# Designing a nanobody against a BACON domain protein

The target is a BACON domain-containing protein from a Bacteroidota bacterium, possibly just one domain of it, and the binder is a nanobody (VHH).

Target sequence: MLKQTFLLILVILSLSACEKNDDKHVKYLVTDSESGFNVTYRNSSGATVSEEITVASTEDEWTYTYKAEKGDIVYVSAIYKDINSKIKVAILINGKVYKQASSKYDTINFVTVSGTIAY

Starting binder sequence: QVQLQESGGGLVQAGGSLRLSCAASGNISSIHAYGWYRQAPGKERELVASIFSTGFTSYADSVKGRFTISRDNAKNTVYLQMNSLKPEDTAVYYCAAYLLVPSDDPDDAFTGYYYWGQGTQVTVSS

Modelled complex:
């Protein structure tokens, strides 16, 4: 039973490693939120989904992580419920900040970060 | 290209009501959100209300419970219903639209643009 569980995990990891070593591990990150927000993002299946997020403190984080490929669209947008509050949104690829943005005084109460994976 | 035209401003007594309209034309299918901003003389422009393509709405604390943003998709028009007006609400009110369109930049999936109306004056007398 334990050996078969390890074999299943190894097969999953092997399938991920069967392609070239160009794996793109995407992480969406929402931080510094002073209020709840609605987050809309492109998920691992290529669909656009939305979630309602409650925030207990500004140290809370929201994350979503998946494996993507060259040419895939990455997209995350957060609408913060208190129009006067702050929020920060980032996309990381393979652990490095790819793009990030914060709420701005003269913008509508949302932050959007997007891109296409180039390599 | 998007054109925005505000209307409905004017002079009103404190405690009164006005409804502002913002008619959108042009490439309106890409509009992600509308915002109503205001700017009083000598002050920075501030966002007072927003409505998103999903129907989600937000308000500044100073107008919550008094102002309501809404949209009529058949007329491509966004409204700001302003009730219980105060002298502090005196400002030029601007409609803004934020568009998300596919980007020509290979590093970006979408590019965002703001479009602004010319503004409509609201004056609240005591």
């Amino acid at each position: 039973m334990l050996k078969q569980t390890f074999l299943l995990i190894l097969v999953i990891l092997s399938l991920s490693a069967c392609e070239k070593n160009d794996d793109k591990h995407v992480k969406y990150l929402v931080t510094d939120s002073e209020s709840g927000f609605n987050v809309t993002y492109r998920n691992s299946s290529g669909a656009t989904v939305s979630e309602e997020i409650t925030v207990a403190s500004t140290e809370d984080e929201w994350t979503y992580t998946y494996k993507a490929e060259k040419g895939d669209i990455v997209y995350v947008s957060a609408i913060y419920k208190d129009i006067n509050s702050k929020i920060k949104v980032a996309i990381l690829i393979n652990g490095k900040v790819y793009k990030q943005a914060s709420s701005k005084y003269d913008t509508i109460n949302f932050v959007t970060v997007s891109g296409t994976i180039a390599y | 290209q998007v054109q925005l035209q505000e209307s409905g401003g004017g002079l009103v007594q404190a405690g009164g009501s006005l409804r502002l309209s913002c008619a959108a034309s042009g490439n309106i299918s890409s509009i992600h959100a509308y915002g109503w901003y205001r700017q009083a003389p000598g002050k920075e422009r501030e966002l007072v209300a927003s409505i998103f393509s999903t129907g989600f709405t937000s308000y500044a604390d100073s107008v919550k419970g008094r102002f309501t943003i809404s949209r009529d998709n058949a007329k491509n028009t966004v409204y700001l219903q302003m009730n219980s007006l105060k002298p502090e609400d005196t400002a030029v009110y601007y409609c803004a639209a934020y568009l998300l369109v596919p980007s020509d930049d290979p590093d970006d999936a979408f590019t965002g643009y703001y479009y602004w109306g010319q503004g409509t004056q609201v004056t609240v007398s005591s």

Residues are numbered sequentially along each chain, without an antibody numbering scheme. Every structure here is a computed model, and every binding outcome is a prediction, not a measurement.

The site combines strand residues of the target, including Y75, I79, K99, F110 and S114 to T116, with its loops K81 to N84 and Y105 to N109. The binder meets it with its framework and its variable loops, CDR1, CDR2 and CDR3. Each trial modifies the current lead, initially the starting design, and is compared with it.

## Trial 1

The binder changes from A to L at position 33 in CDR1 and S to I at position 58 in CDR2. Predicted binding is reduced. In the lead, A33 rests against target I108 and S58 hydrogen-bonds to target N109. Isoleucine cannot make that bond, and leucine may crowd I108, but the variant cannot be placed reliably, so both explanations are inferences. The starting design stays.

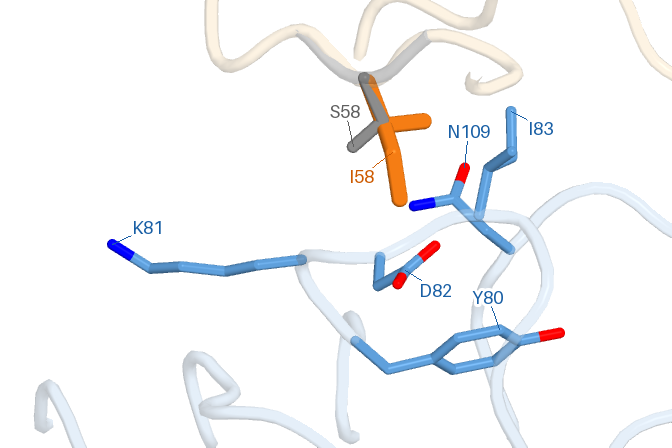
S to I at position 58, overlaid on the earlier pose near target Y80, I83 and N109, with the old side chain gray, the new one orange and target residues blue. Each close-up shows one of several predicted models, with close polar atoms joined by dashes; the discussion ignores those that don't recur across predictions.

## Trial 2

Two CDR2 replacements, S to G at position 50 and Y to N at position 59, give a design predicted to bind more weakly. Binder S50 also hydrogen-bonds to target N109, while Y59 only grazes target I83. No dependable complex emerges, though glycine's lack of a hydroxyl is a plausible cause. Neither replacement is kept.

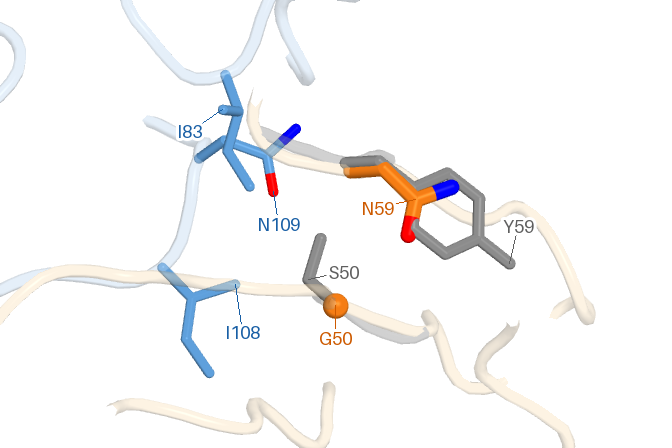
S to G at position 50 and Y to N at position 59, overlaid on the earlier pose near target I83, I108 and N109.

## Trial 3

With F to K at position 56 and S to R at position 58, predicted binding is sharply reduced. Binder F56 lies against target I79 and K81. The variant's placement is uncertain, but trading a ring and a small hydroxyl for positive charges near target K81 could cost packing and add repulsion. The lead is unchanged.

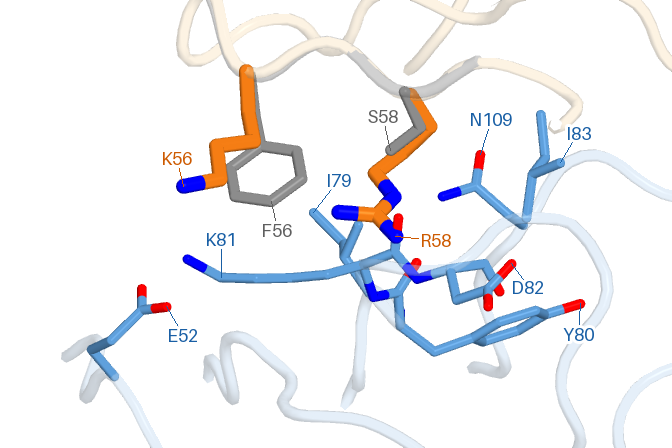
F to K at position 56 and S to R at position 58, overlaid on the earlier pose near target I79, K81 and N109.

## Trial 4

S to R at position 58 is now paired with Y to F at position 59. The combination is computed to be strongly unfavorable and is dropped. Binder Y59 has little contact with the target and loses only a hydroxyl, so suspicion falls on arginine displacing the serine that bonds to target N109. Without a trustworthy model, this remains unconfirmed.

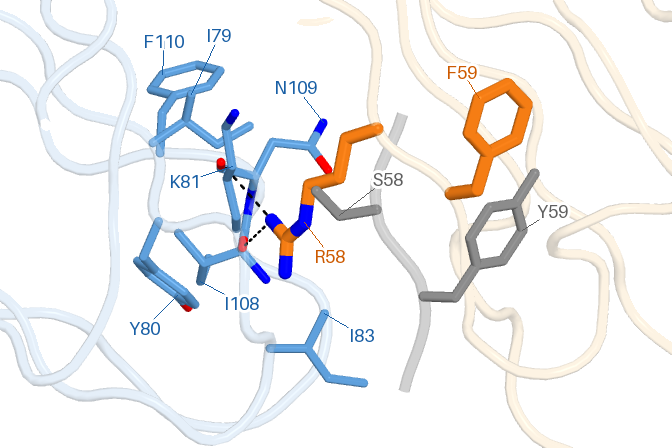
S to R at position 58 and Y to F at position 59, near target K81, I83 and N109.

## Trial 5

The replacements are H to R at position 32 in CDR1 and S to W at position 58. Predicted binding is reduced, and the lead stands. Binder H32 leans on target F110, a ring that a flexible, charged arginine may suit less well. Tryptophan is probably too bulky for the serine's place, although the variant's contacts are unresolved.

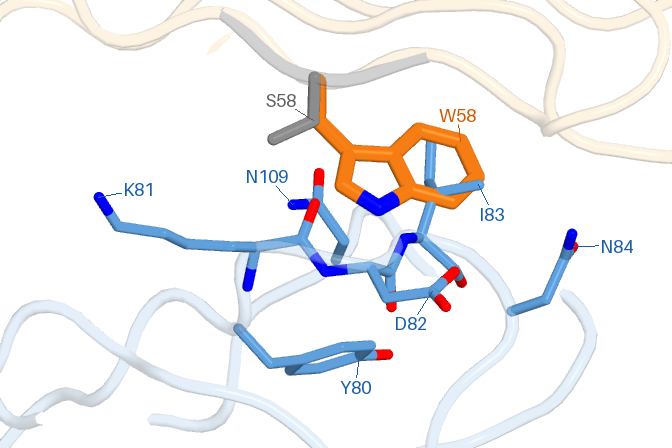
S to W at position 58, overlaid on the earlier pose near target Y80, I83 and N109.

## Trial 6

CDR3 takes A to L at position 109 and G to L at position 112. Predicted binding is improved, and this design becomes the current lead. Binder A109 touched target G115, whereas L109 also reaches target I73 and S114, plausibly burying more nonpolar surface. Binder L112 brushes target F110, where glycine had no steady contact.

Other contacts shift too. Binder S58 gains a hydrogen bond to the backbone of target Y80, and the backbone of binder D61 bonds to target N84. Binder Y98 trades target F110 for I108, while binder Y37 stops packing against target D106 and I108. Neither leucine can be credited alone.

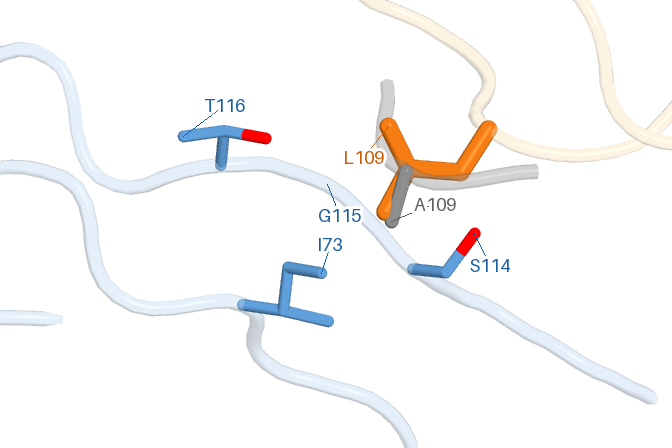
A to L at position 109, near target I73, S114 and G115.

## Trial 7

Combining A to V at position 33 with S to H at position 58 is predicted to weaken binding greatly. In the current lead, binder A33 only grazes target I108, but S58 touches target I83 and bonds to both Y80 and N109. Histidine can form hydrogen bonds, yet its ring may not fit the same geometry. The variant has no reliable placement and is set aside.

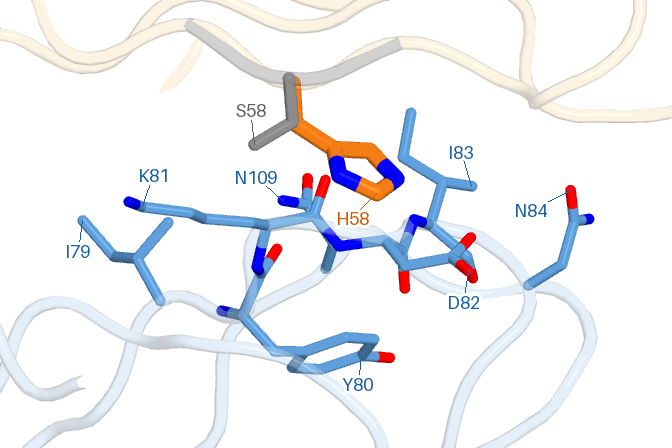
S to H at position 58, overlaid on the earlier pose near target Y80, I83 and N109.

## Trial 8

S to D at position 58 and Y to M at position 59 are computed to be strongly unfavorable together. Binder Y59 merely skims target K81 and I83. Aspartate is small, but it cannot donate a hydrogen bond as S58 can, and it would bring negative charge near target D82. With no convincing complex to check this against, the cause is uncertain. The current lead remains.

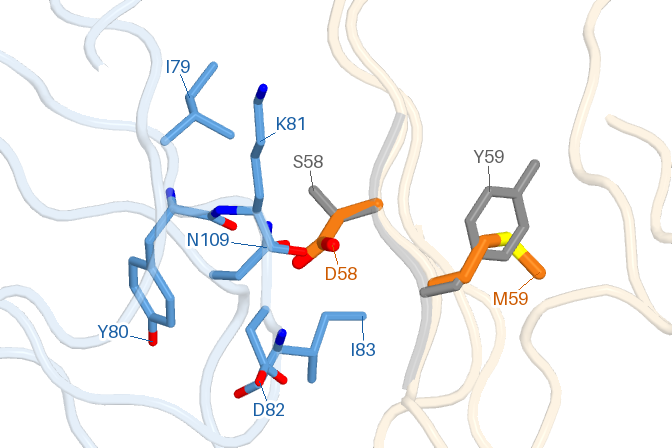
S to D at position 58 and Y to M at position 59, overlaid on the earlier pose near target Y80, D82 and N109.

## Trial 9

The binder receives F to L at position 52 in CDR2 and D to A at position 108 in CDR3. Predicted binding falls steeply, so both are discarded. Binder F52 nestles among target I79, I108, N109 and F110, and binder D108 forms a salt bridge with target K99. Leucine offers less flat surface and alanine has no charge. Either loss could matter, and the variant yields no firm model.

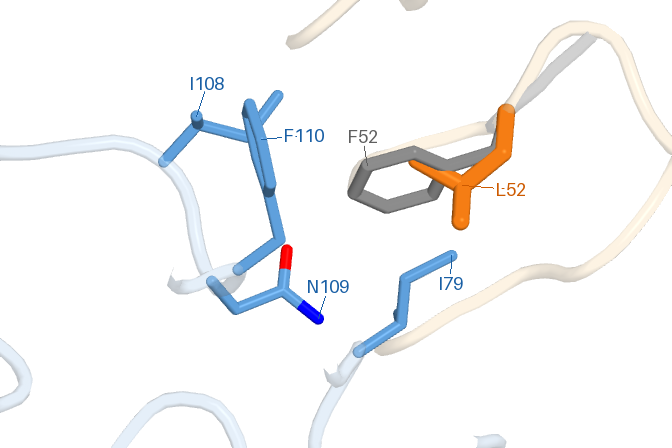
F to L at position 52, overlaid on the earlier pose near target I79, I108, N109 and F110.

## Trial 10

With Y to G at position 34 in CDR1 and L to D at position 112, the design is predicted to bind much more weakly. Binder Y34 and L112 only lightly touch target I108 and F110, respectively, and the variant's pose is unresolved, so contacts explain little. Glycine may loosen the nanobody's fold, and aspartate may be ill suited beside a nonpolar ring. Neither is retained.

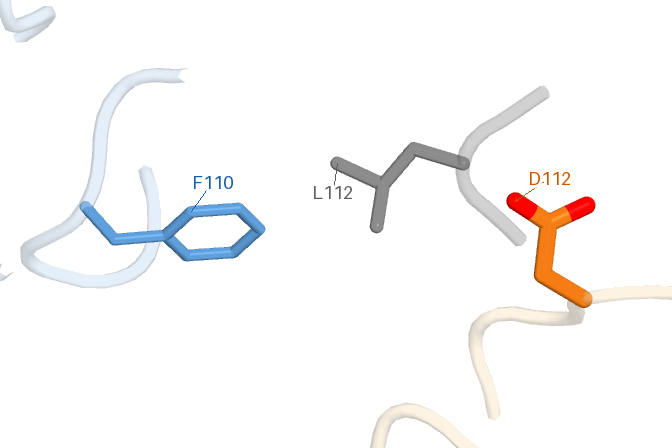
L to D at position 112, overlaid on the earlier pose near target F110.

## Trial 11

S to F at position 58 comes with Y to L at position 98 in CDR3. Predicted binding is greatly reduced, leaving the lead in place. Phenylalanine cannot supply the serine's hydrogen bonds, and leucine removes the ring that lies against target I108. The model is too uncertain to separate these effects, though the result resembles the other replacements of binder S58.

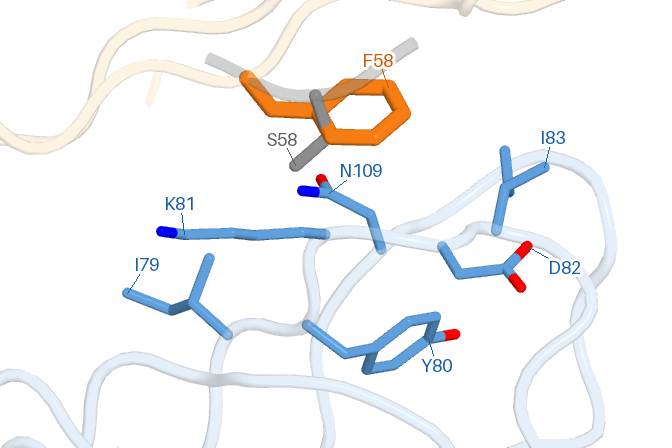
S to F at position 58, near target Y80, I83 and N109.

## Trial 12

F to W at position 52 and F to L at position 56 give a design predicted to bind far more weakly. Both binder phenylalanines touch target I79, and in the current lead F56 also contacts target N38 and K81. The replacements remain hydrophobic, which suggests that shape matters here, although no credible complex shows how. The phenylalanines stay.

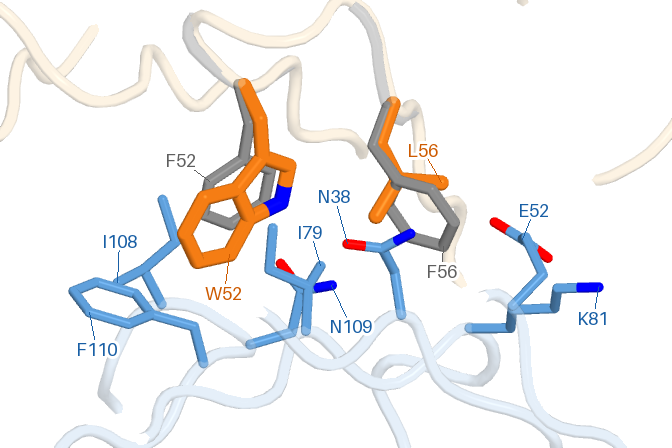
F to W at position 52 and F to L at position 56, overlaid on the earlier pose near target I79, K81 and F110.

## Trial 13

The pair Y to F at position 34 and F to S at position 110 in CDR3 is computed to be strongly unfavorable. Binder Y34 has only a glancing contact with target I108, whereas binder F110 packs against target Y75. Losing that aromatic contact seems the likelier cause, but the variant cannot be positioned with confidence. It is not carried forward.

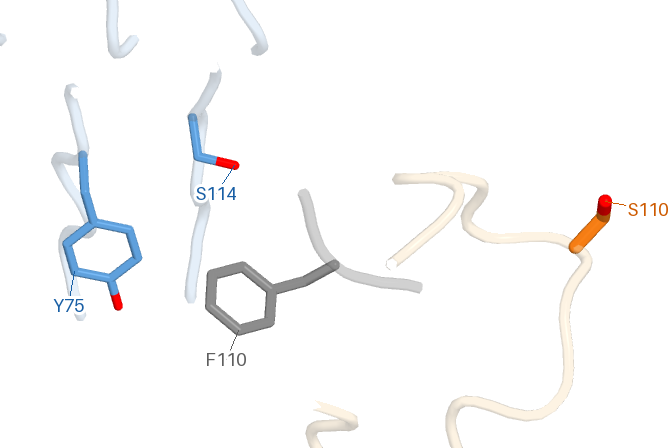
F to S at position 110, overlaid on the earlier pose near target Y75 and S114.

## Trial 14

H to F at position 32 is joined by L to I at position 100 in CDR3. Predicted binding is improved, making this the current lead. Binder F32 keeps histidine's contact with target F110 using a less polar ring, and binder I100 packs against the same residue, which leucine only brushed. Together they plausibly give it a better hydrophobic cover.

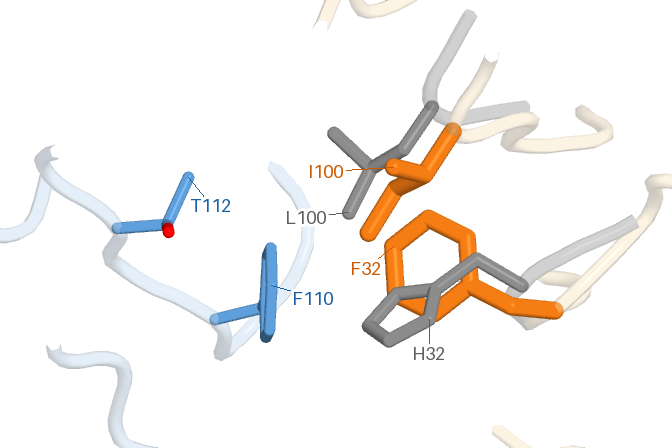
H to F at position 32 and L to I at position 100, near target F110 and T112.

## Trial 15

After F to Y at position 32 and Y to W at position 98, predicted binding is essentially unchanged. Binder Y32 still rests on target F110, binder W98 reaches target F110 as well as I108, and binder S58 picks up target K81. The larger rings appear tolerated, but added contact brings no clear benefit, so the lead keeps F32 and Y98.

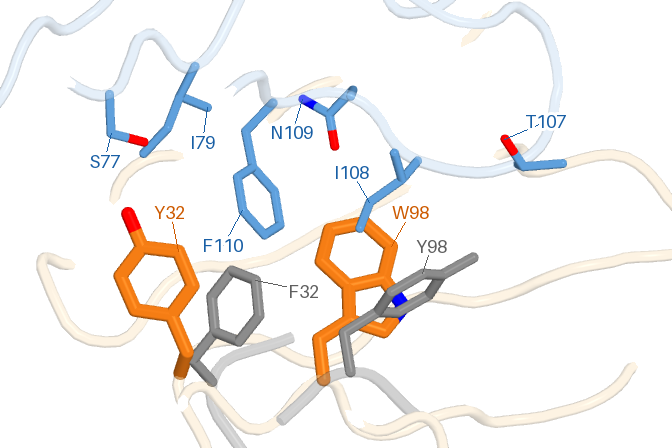
F to Y at position 32 and Y to W at position 98, near target I108 and F110.

## Trial 16

With Y to H at position 98 and L to P at position 109, the design is predicted to bind more tightly and becomes the current lead. Binder H98 keeps the contact with target I108. Binder P109 still packs against target I73, S114 and G115, but loses leucine's backbone hydrogen bond to S114. Elsewhere, binder L47 gains packing against target N109, and binder L112 against target T112. Proline may stiffen CDR3 in a useful shape, though its effect cannot be separated from histidine's.

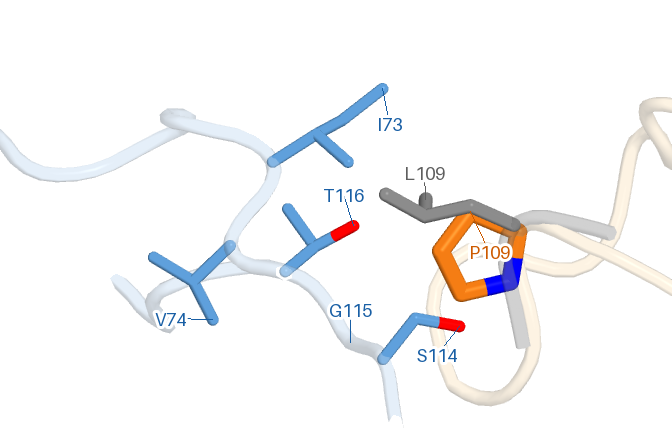
L to P at position 109, near target I73, S114 and G115.

## What this target wants from a binder

The best design comes from trial 16 and differs from the start by carrying F32, H98, I100, P109 and L112. It is predicted to bind far more tightly than the starting design, and its interface is modeled with moderate confidence.

Final binder sequence: QVQLQESGGGLVQAGGSLRLSCAASGNISSIFAYGWYRQAPGKERELVASIFSTGFTSYADSVKGRFTISRDNAKNTVYLQMNSLKPEDTAVYYCAAHLIVPSDDPDDPFTLYYYWGQGTQVTVSS

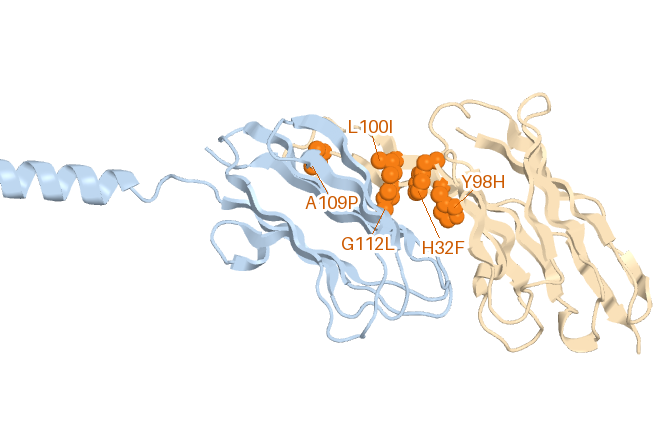
The final complex, with the target pale blue, the binder pale orange and side chains that differ from the start as orange spheres.

The predictions favor keeping small hydroxyl side chains at binder positions 50 and 58, facing target N109, and phenylalanines at 52 and 56, over target I79. They also favor retaining binder F110 against target Y75 and a small A33 beside target I108. Framework residues Y37, E44 and L47, never varied, add contacts with the target's Y105 to N109 loop.

The predicted gains come from CDR1 and CDR3. The models favor an aromatic ring at binder position 32 against target F110, and a ring at 98, which can be as small as histidine, against target I108. They favor nonpolar residues at binder positions 109, over target I73, S114 and G115, and 112, near target T112. Binder I100 accompanies a gain but is not among the final model's clear contacts.

The predictions argue against replacing binder S58, reshaping the CDR2 phenylalanines, or putting charges into nonpolar contacts. Because every trial changes a pair of residues, each single-position preference remains an inference.